User: A loop tyrosine stands out in the site where this nanobody is modelled against its target, an MmcQ/YjbR family DNA-binding protein from Pseudomonadota.

The target sequence is MTFDDVRKLTLAWPEVEDGTSYGTSALKVRKKMLARLKEDGDSLVMPGIPADERDMLVASQPKVFYFTDHYKDYPMVLIRLSKTKRATVEPLLRRQWRALASKAAVRAFDHSQKS

The starting nanobody is EVQLVESGGGLVQPGGSLRLSCAASGRTFSIGYMAWYRQAPGKGRELVAGIDMDGYTNYADSVKGRFTISRDNAKNTLYLQMNSLRPEDTAVYYCAAVDLALLLYGASDNDDDDYWGQGTLVTVSS

How do they meet?

Reply: That tyrosine, the target's Tyr22, lies against CDR1 and CDR3. CDR3 also covers the target's Tyr71, Tyr74 and Met76, while CDR2 faces its charged Lys38 and Glu39. Numbering runs sequentially along each chain, with no antibody scheme. All structures and binding changes here come from computation, not experiment.

User: What happens with L102T and D114K? Both CDR3 residues only graze the target's Tyr22.

Reply: The pair is expected to help, and the variant becomes the parent sequence for the next step. Thr102 still hardly reaches Tyr22, but Lys114 rests against it, as does the binder's Asp109. Fuller enclosure of the ring may be the reason, though neither substitution can be credited alone.

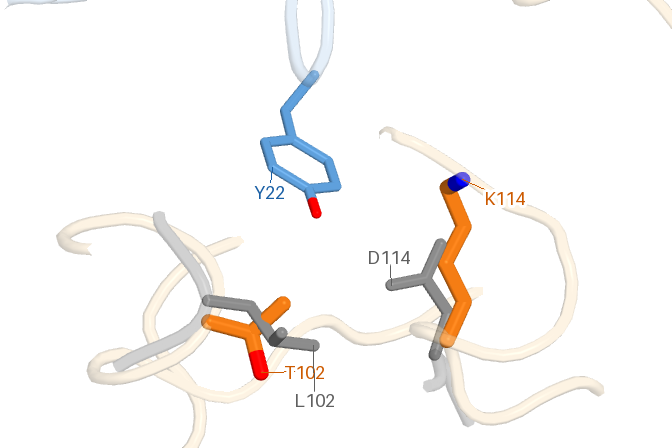
L102T and D114K beside target Tyr22, with old side chains in gray, new ones in orange and the target in blue. These views use one predicted model apiece and draw its polar contacts as dashes; the text follows the consensus of the predictions, so the two can differ.

User: And Y105N with D109N? In CDR3, Tyr105 lies on the target's Pro47 and Pro75 and hydrogen-bonds to the Pro75 backbone. Asp109 touches the target's Ser21 and Tyr22, bonding to the latter's backbone.

Reply: This variant ranks lower. Both asparagines make only glancing contacts, and the binder's Leu100 leaves target His70. Two footholds seem to loosen at once, so their costs can't be separated.

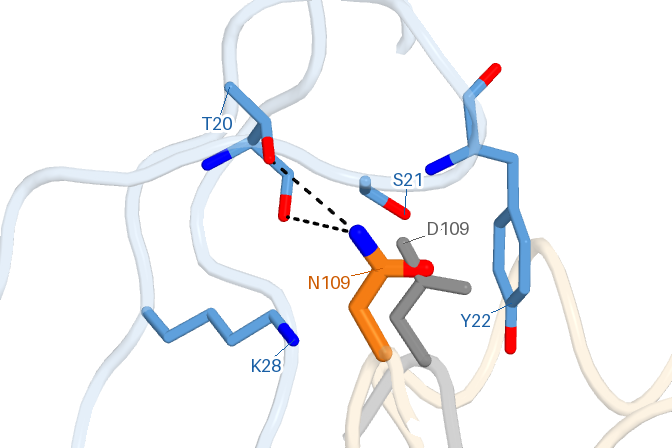
D109N with target Thr20, Ser21, Tyr22 and Lys28.

User: Leu100 in CDR3 sits against the target's His70, Tyr71 and Tyr74. What does L100P do?

Reply: It is predicted to diminish binding sharply. No reliable bound arrangement emerges, so there are no new contacts to read. Proline restricts the backbone and lacks an amide hydrogen, which could distort the loop.

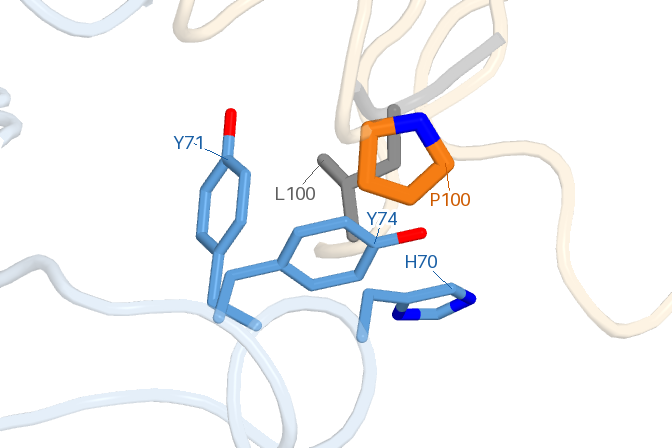
L100P with target His70, Tyr71 and Tyr74.

User: How about Y105R alone, replacing the ring on the target's Pro47 and Pro75?

Reply: The modelled interaction gets weaker. Arginine just brushes target Met33, giving up both prolines and the hydrogen bond to Pro75, although the binder's Gly106 backbone gains a bond to target Lys28. A flat aromatic ring probably suits proline better than a flexible, charged chain does.

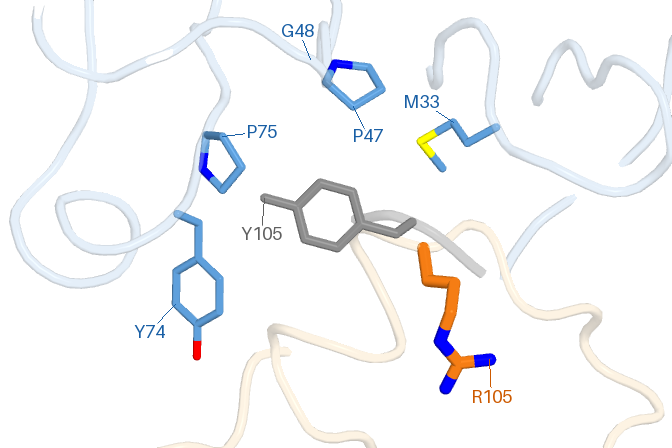
Y105R with target Met33, Pro47 and Pro75.

User: In CDR2, Asp52 forms a salt bridge with target Lys38 but also touches the like-charged Glu39. What about D52K?

Reply: It underperforms badly in silico, and the nanobody can't be placed with confidence. Lysine might complement Glu39, but losing the bridge and putting a positive charge near Lys38 plausibly matters more.

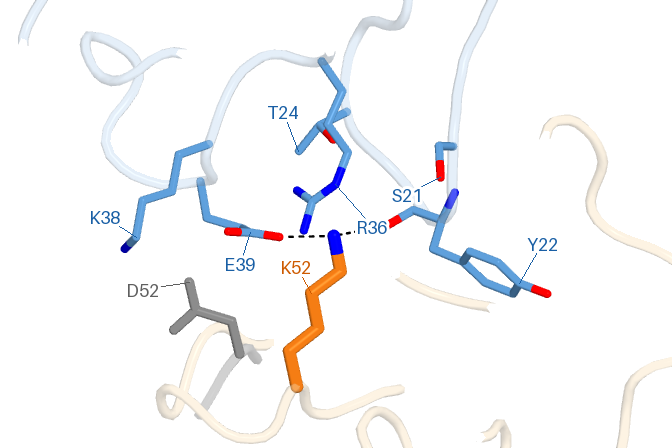
D52K with target Arg36, Lys38 and Glu39.

User: What does L104T do in CDR3, where leucine contacts the target's Tyr71, Tyr74 and Met76?

Reply: That substitution is expected to hurt. Threonine keeps only Met76, and the binder's Asp109 slips off target Ser21. The shorter, more polar side chain seems unable to span this hydrophobic patch.

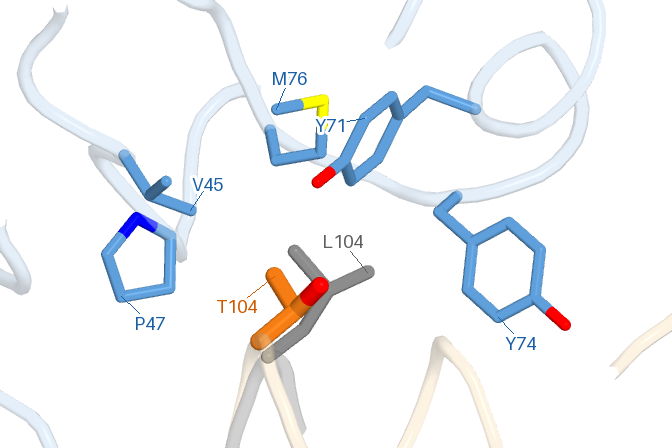
L104T with target Tyr71, Tyr74 and Met76.

User: Gly106 in CDR3 scarcely meets target Met33. How does G106I fare?

Reply: It is predicted to boost binding greatly, and it joins the parent sequence. The Ile106 backbone hydrogen-bonds to target Tyr22, and the binder's Tyr105 gains a backbone-to-backbone bond with Met33, while its Leu100 loses target His70. Since the new bonds use the binder's main chain, the branched residue may work by steadying a useful loop shape.

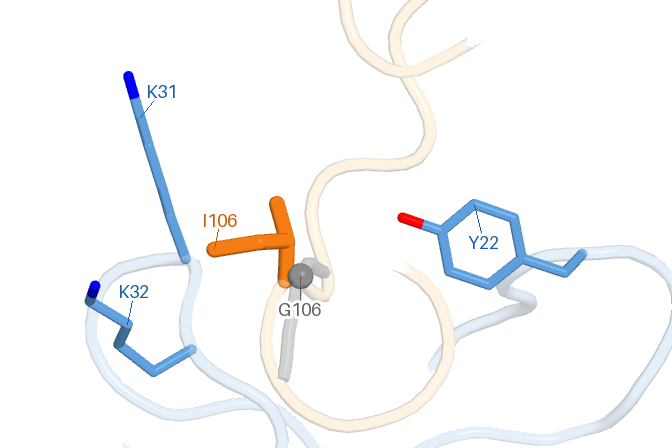
G106I with target Tyr22, Lys31 and Lys32.

User: What about D54M with L100K? Asp54 in CDR2 has a salt bridge to the target's Lys38 and hydrogen bonds to its Thr68 and His70. Leu100 rests on target Tyr71 and Tyr74.

Reply: The combination ranks far lower. Met54 merely leans on Thr68. Lys100 keeps both tyrosines, touches His70 and bonds to its backbone, but the binder's Tyr105 loses its bond to target Pro75. The missing salt bridge is a likely cost, and a charge among the aromatic rings may be another.

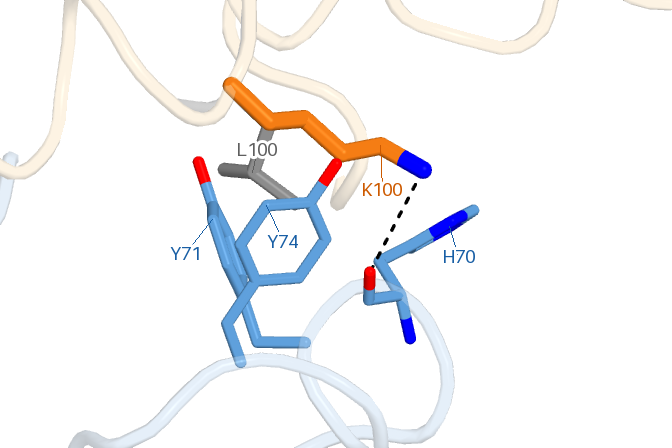
L100K with target His70, Tyr71 and Tyr74.

User: And Y105T with I106L? Tyr105 holds the target's two prolines and the Met33 backbone, while Ile106 bonds to target Tyr22.

Reply: Here the modelled interaction gets much weaker. Thr105 retains only the Met33 bond, and Leu106 just skims the surface. The binder's Asn58 also loses target Gly23, and its Ala107 loses a bond to target Lys28 and contact with Lys32. Removing the ring and shifting the neighbour's branch point may together unsettle the loop.

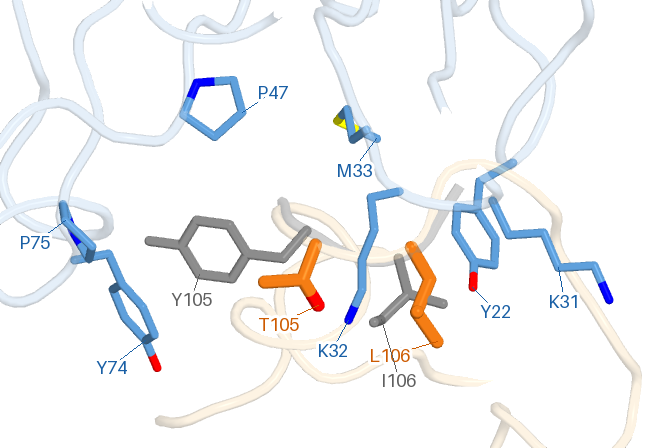
Y105T and I106L with target Tyr22, Met33, Pro47 and Pro75.

User: Suppose D54Q comes with Y105L, changing the residues that engage target Lys38 and the prolines.

Reply: That step underperforms in silico. Gln54 touches target Thr68 and hydrogen-bonds to Lys38, without the charge pairing. Leu105 keeps the bond to target Met33 but misses the prolines, while the binder's Leu100 regains target His70. Each replacement appears to do only part of the old residue's job.

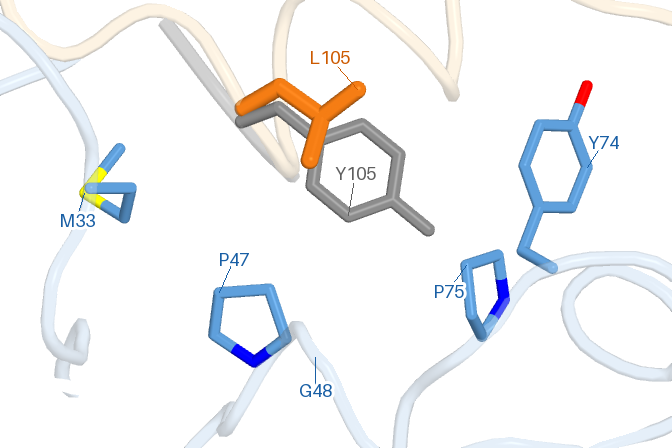
Y105L with target Met33, Pro47 and Pro75.

User: In CDR1, Tyr33 touches the target's Tyr22 and Glu39 and bonds to the Tyr22 backbone. What does Y33W do?

Reply: It ranks higher and is carried forward. Tryptophan preserves both Tyr22 interactions and hydrogen-bonds to Glu39, and the binder's Leu100 returns to target His70. The larger ring, with its NH donor, likely suits a spot between an aromatic residue and an acid.

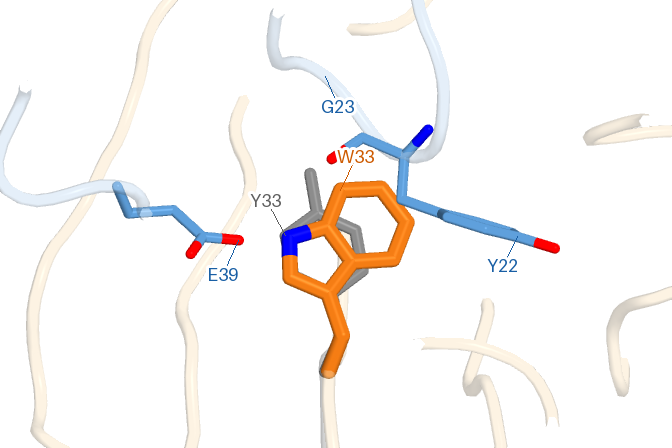
Y33W with target Tyr22, Gly23 and Glu39.

User: What about D109R, where aspartate lies along target Ser21 and Tyr22 and bonds to the backbone?

Reply: The substitution is predicted to diminish binding. Arginine finds no lasting contact. The binder's Ala107 loses its bond to target Lys28 and its contact with Lys32, though Thr102 gains a backbone bond to target Tyr22. A short acid probably fits this lysine-rich neighbourhood better than a long base.

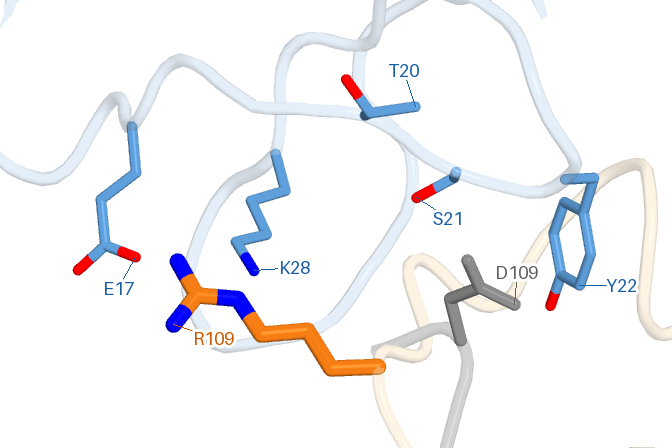
D109R with target Ser21, Tyr22 and Lys28.

User: How does D54S fare, given Asp54's salt bridge to target Lys38?

Reply: It is expected to hurt. Serine hardly reaches the target's Lys38, Thr68 or His70. This step isolates position 54, and suggests that the charge, also absent with methionine and glutamine, contributes.

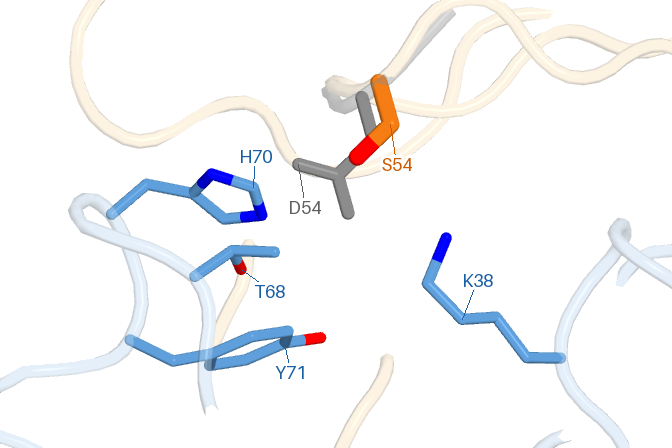
D54S with target Lys38, Thr68 and His70.

User: And L104Y, at the leucine against the target's Tyr71, Tyr74 and Met76?

Reply: It ranks below the parent sequence. Tyrosine keeps those partners and adds target Pro47 and Pro75, so the contacts don't explain the result. Considering threonine too, leucine's size and nonpolar character may simply fit better.

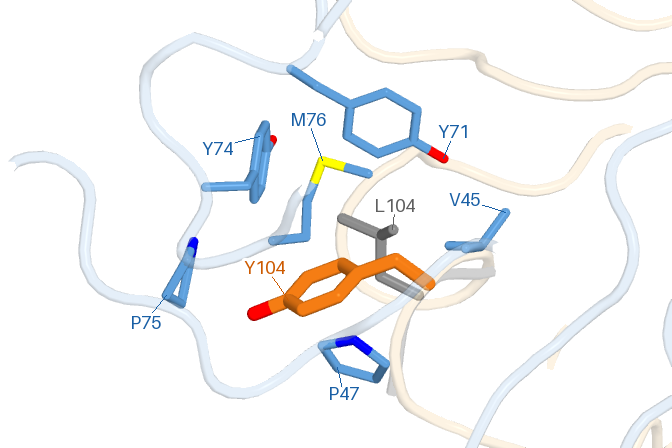
L104Y with target Pro47, Tyr71, Tyr74, Pro75 and Met76.

User: What does D52F do to the aspartate paired with target Lys38 and beside Glu39?

Reply: The modelled interaction weakens. Phenylalanine lies on the target's Thr24, Arg36 and Glu39, and CDR3 gains contacts elsewhere. However, the salt bridge goes, as do the binder's Trp33 bond to Glu39 and its Leu103 contact with Arg36. Added packing apparently can't replace them.

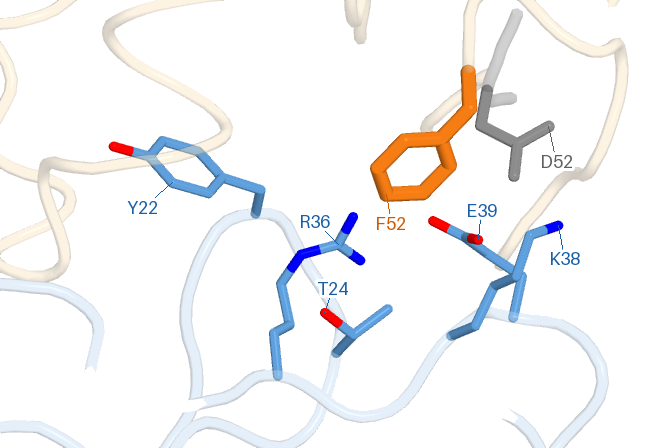
D52F with target Thr24, Arg36, Lys38 and Glu39.

User: What about W33L with D52W? Trp33 bonds to target Tyr22 and Glu39, and Asp52 pairs with target Lys38.

Reply: Together they are expected to hurt a great deal. Leu33 only grazes Tyr22, while Trp52 spreads over the target's Tyr22, Thr24, Arg36 and Glu39 with no salt bridge. The binder's Asp54 ends up near the like-charged Glu39, its Asn58 loses a bond to target Gly23, and its Leu103 leaves Arg36. Both substitutions may contribute.

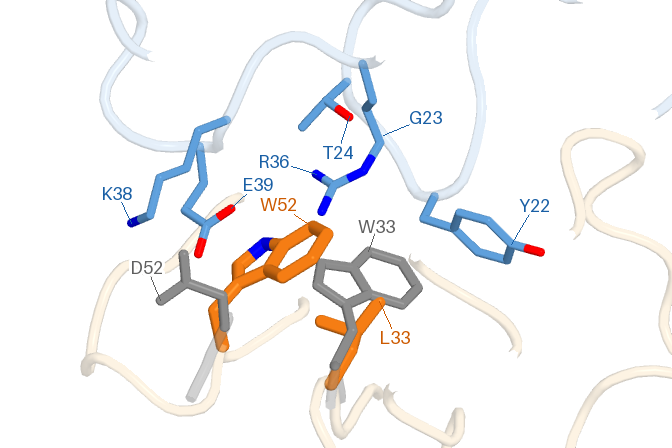
W33L and D52W with target Tyr22, Arg36, Lys38 and Glu39.

User: Which design ranks highest overall?

Reply: The one carrying Y33W, L102T, G106I and D114K. It far outperforms the start in silico, with a confidently predicted interface.

Its sequence is EVQLVESGGGLVQPGGSLRLSCAASGRTFSIGWMAWYRQAPGKGRELVAGIDMDGYTNYADSVKGRFTISRDNAKNTLYLQMNSLRPEDTAVYYCAAVDLATLLYIASDNDDDKYWGQGTLVTVSS

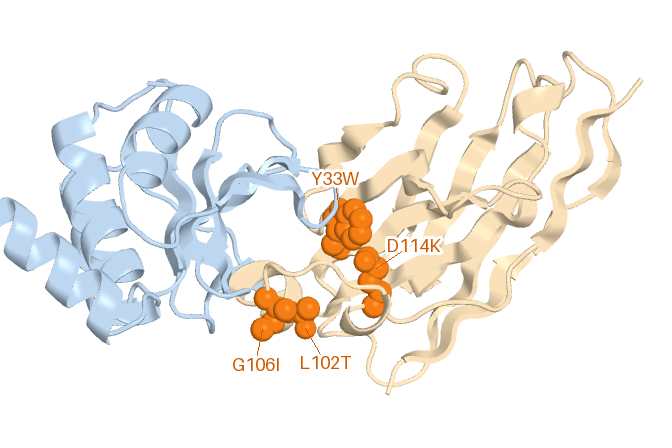
The whole final complex, with the target pale blue, the binder pale orange and side chains that differ from the start as orange spheres.

User: So what does this target want from a binder?

Reply: The predictions favor surrounding the target's Tyr22, with tryptophan at binder position 33 and aspartate at 109. Thr102 and Lys114 are supported only as a pair. They favor aspartates at binder positions 52 and 54 for target Lys38, leucines at 100 and 104 for the patch around target Tyr71 and Tyr74, and tyrosine at 105 for the target's prolines. Isoleucine at 106 brings a large predicted gain, perhaps by positioning the backbone for hydrogen bonds.

On the binder, they argue against proline at 100, a positive charge at 52 or 109, trading the CDR2 salt bridges for neutral side chains, losing the ring at 105, and threonine or tyrosine at 104. Extra contacts alone don't ensure a higher rank, as Tyr104 and Phe52 show.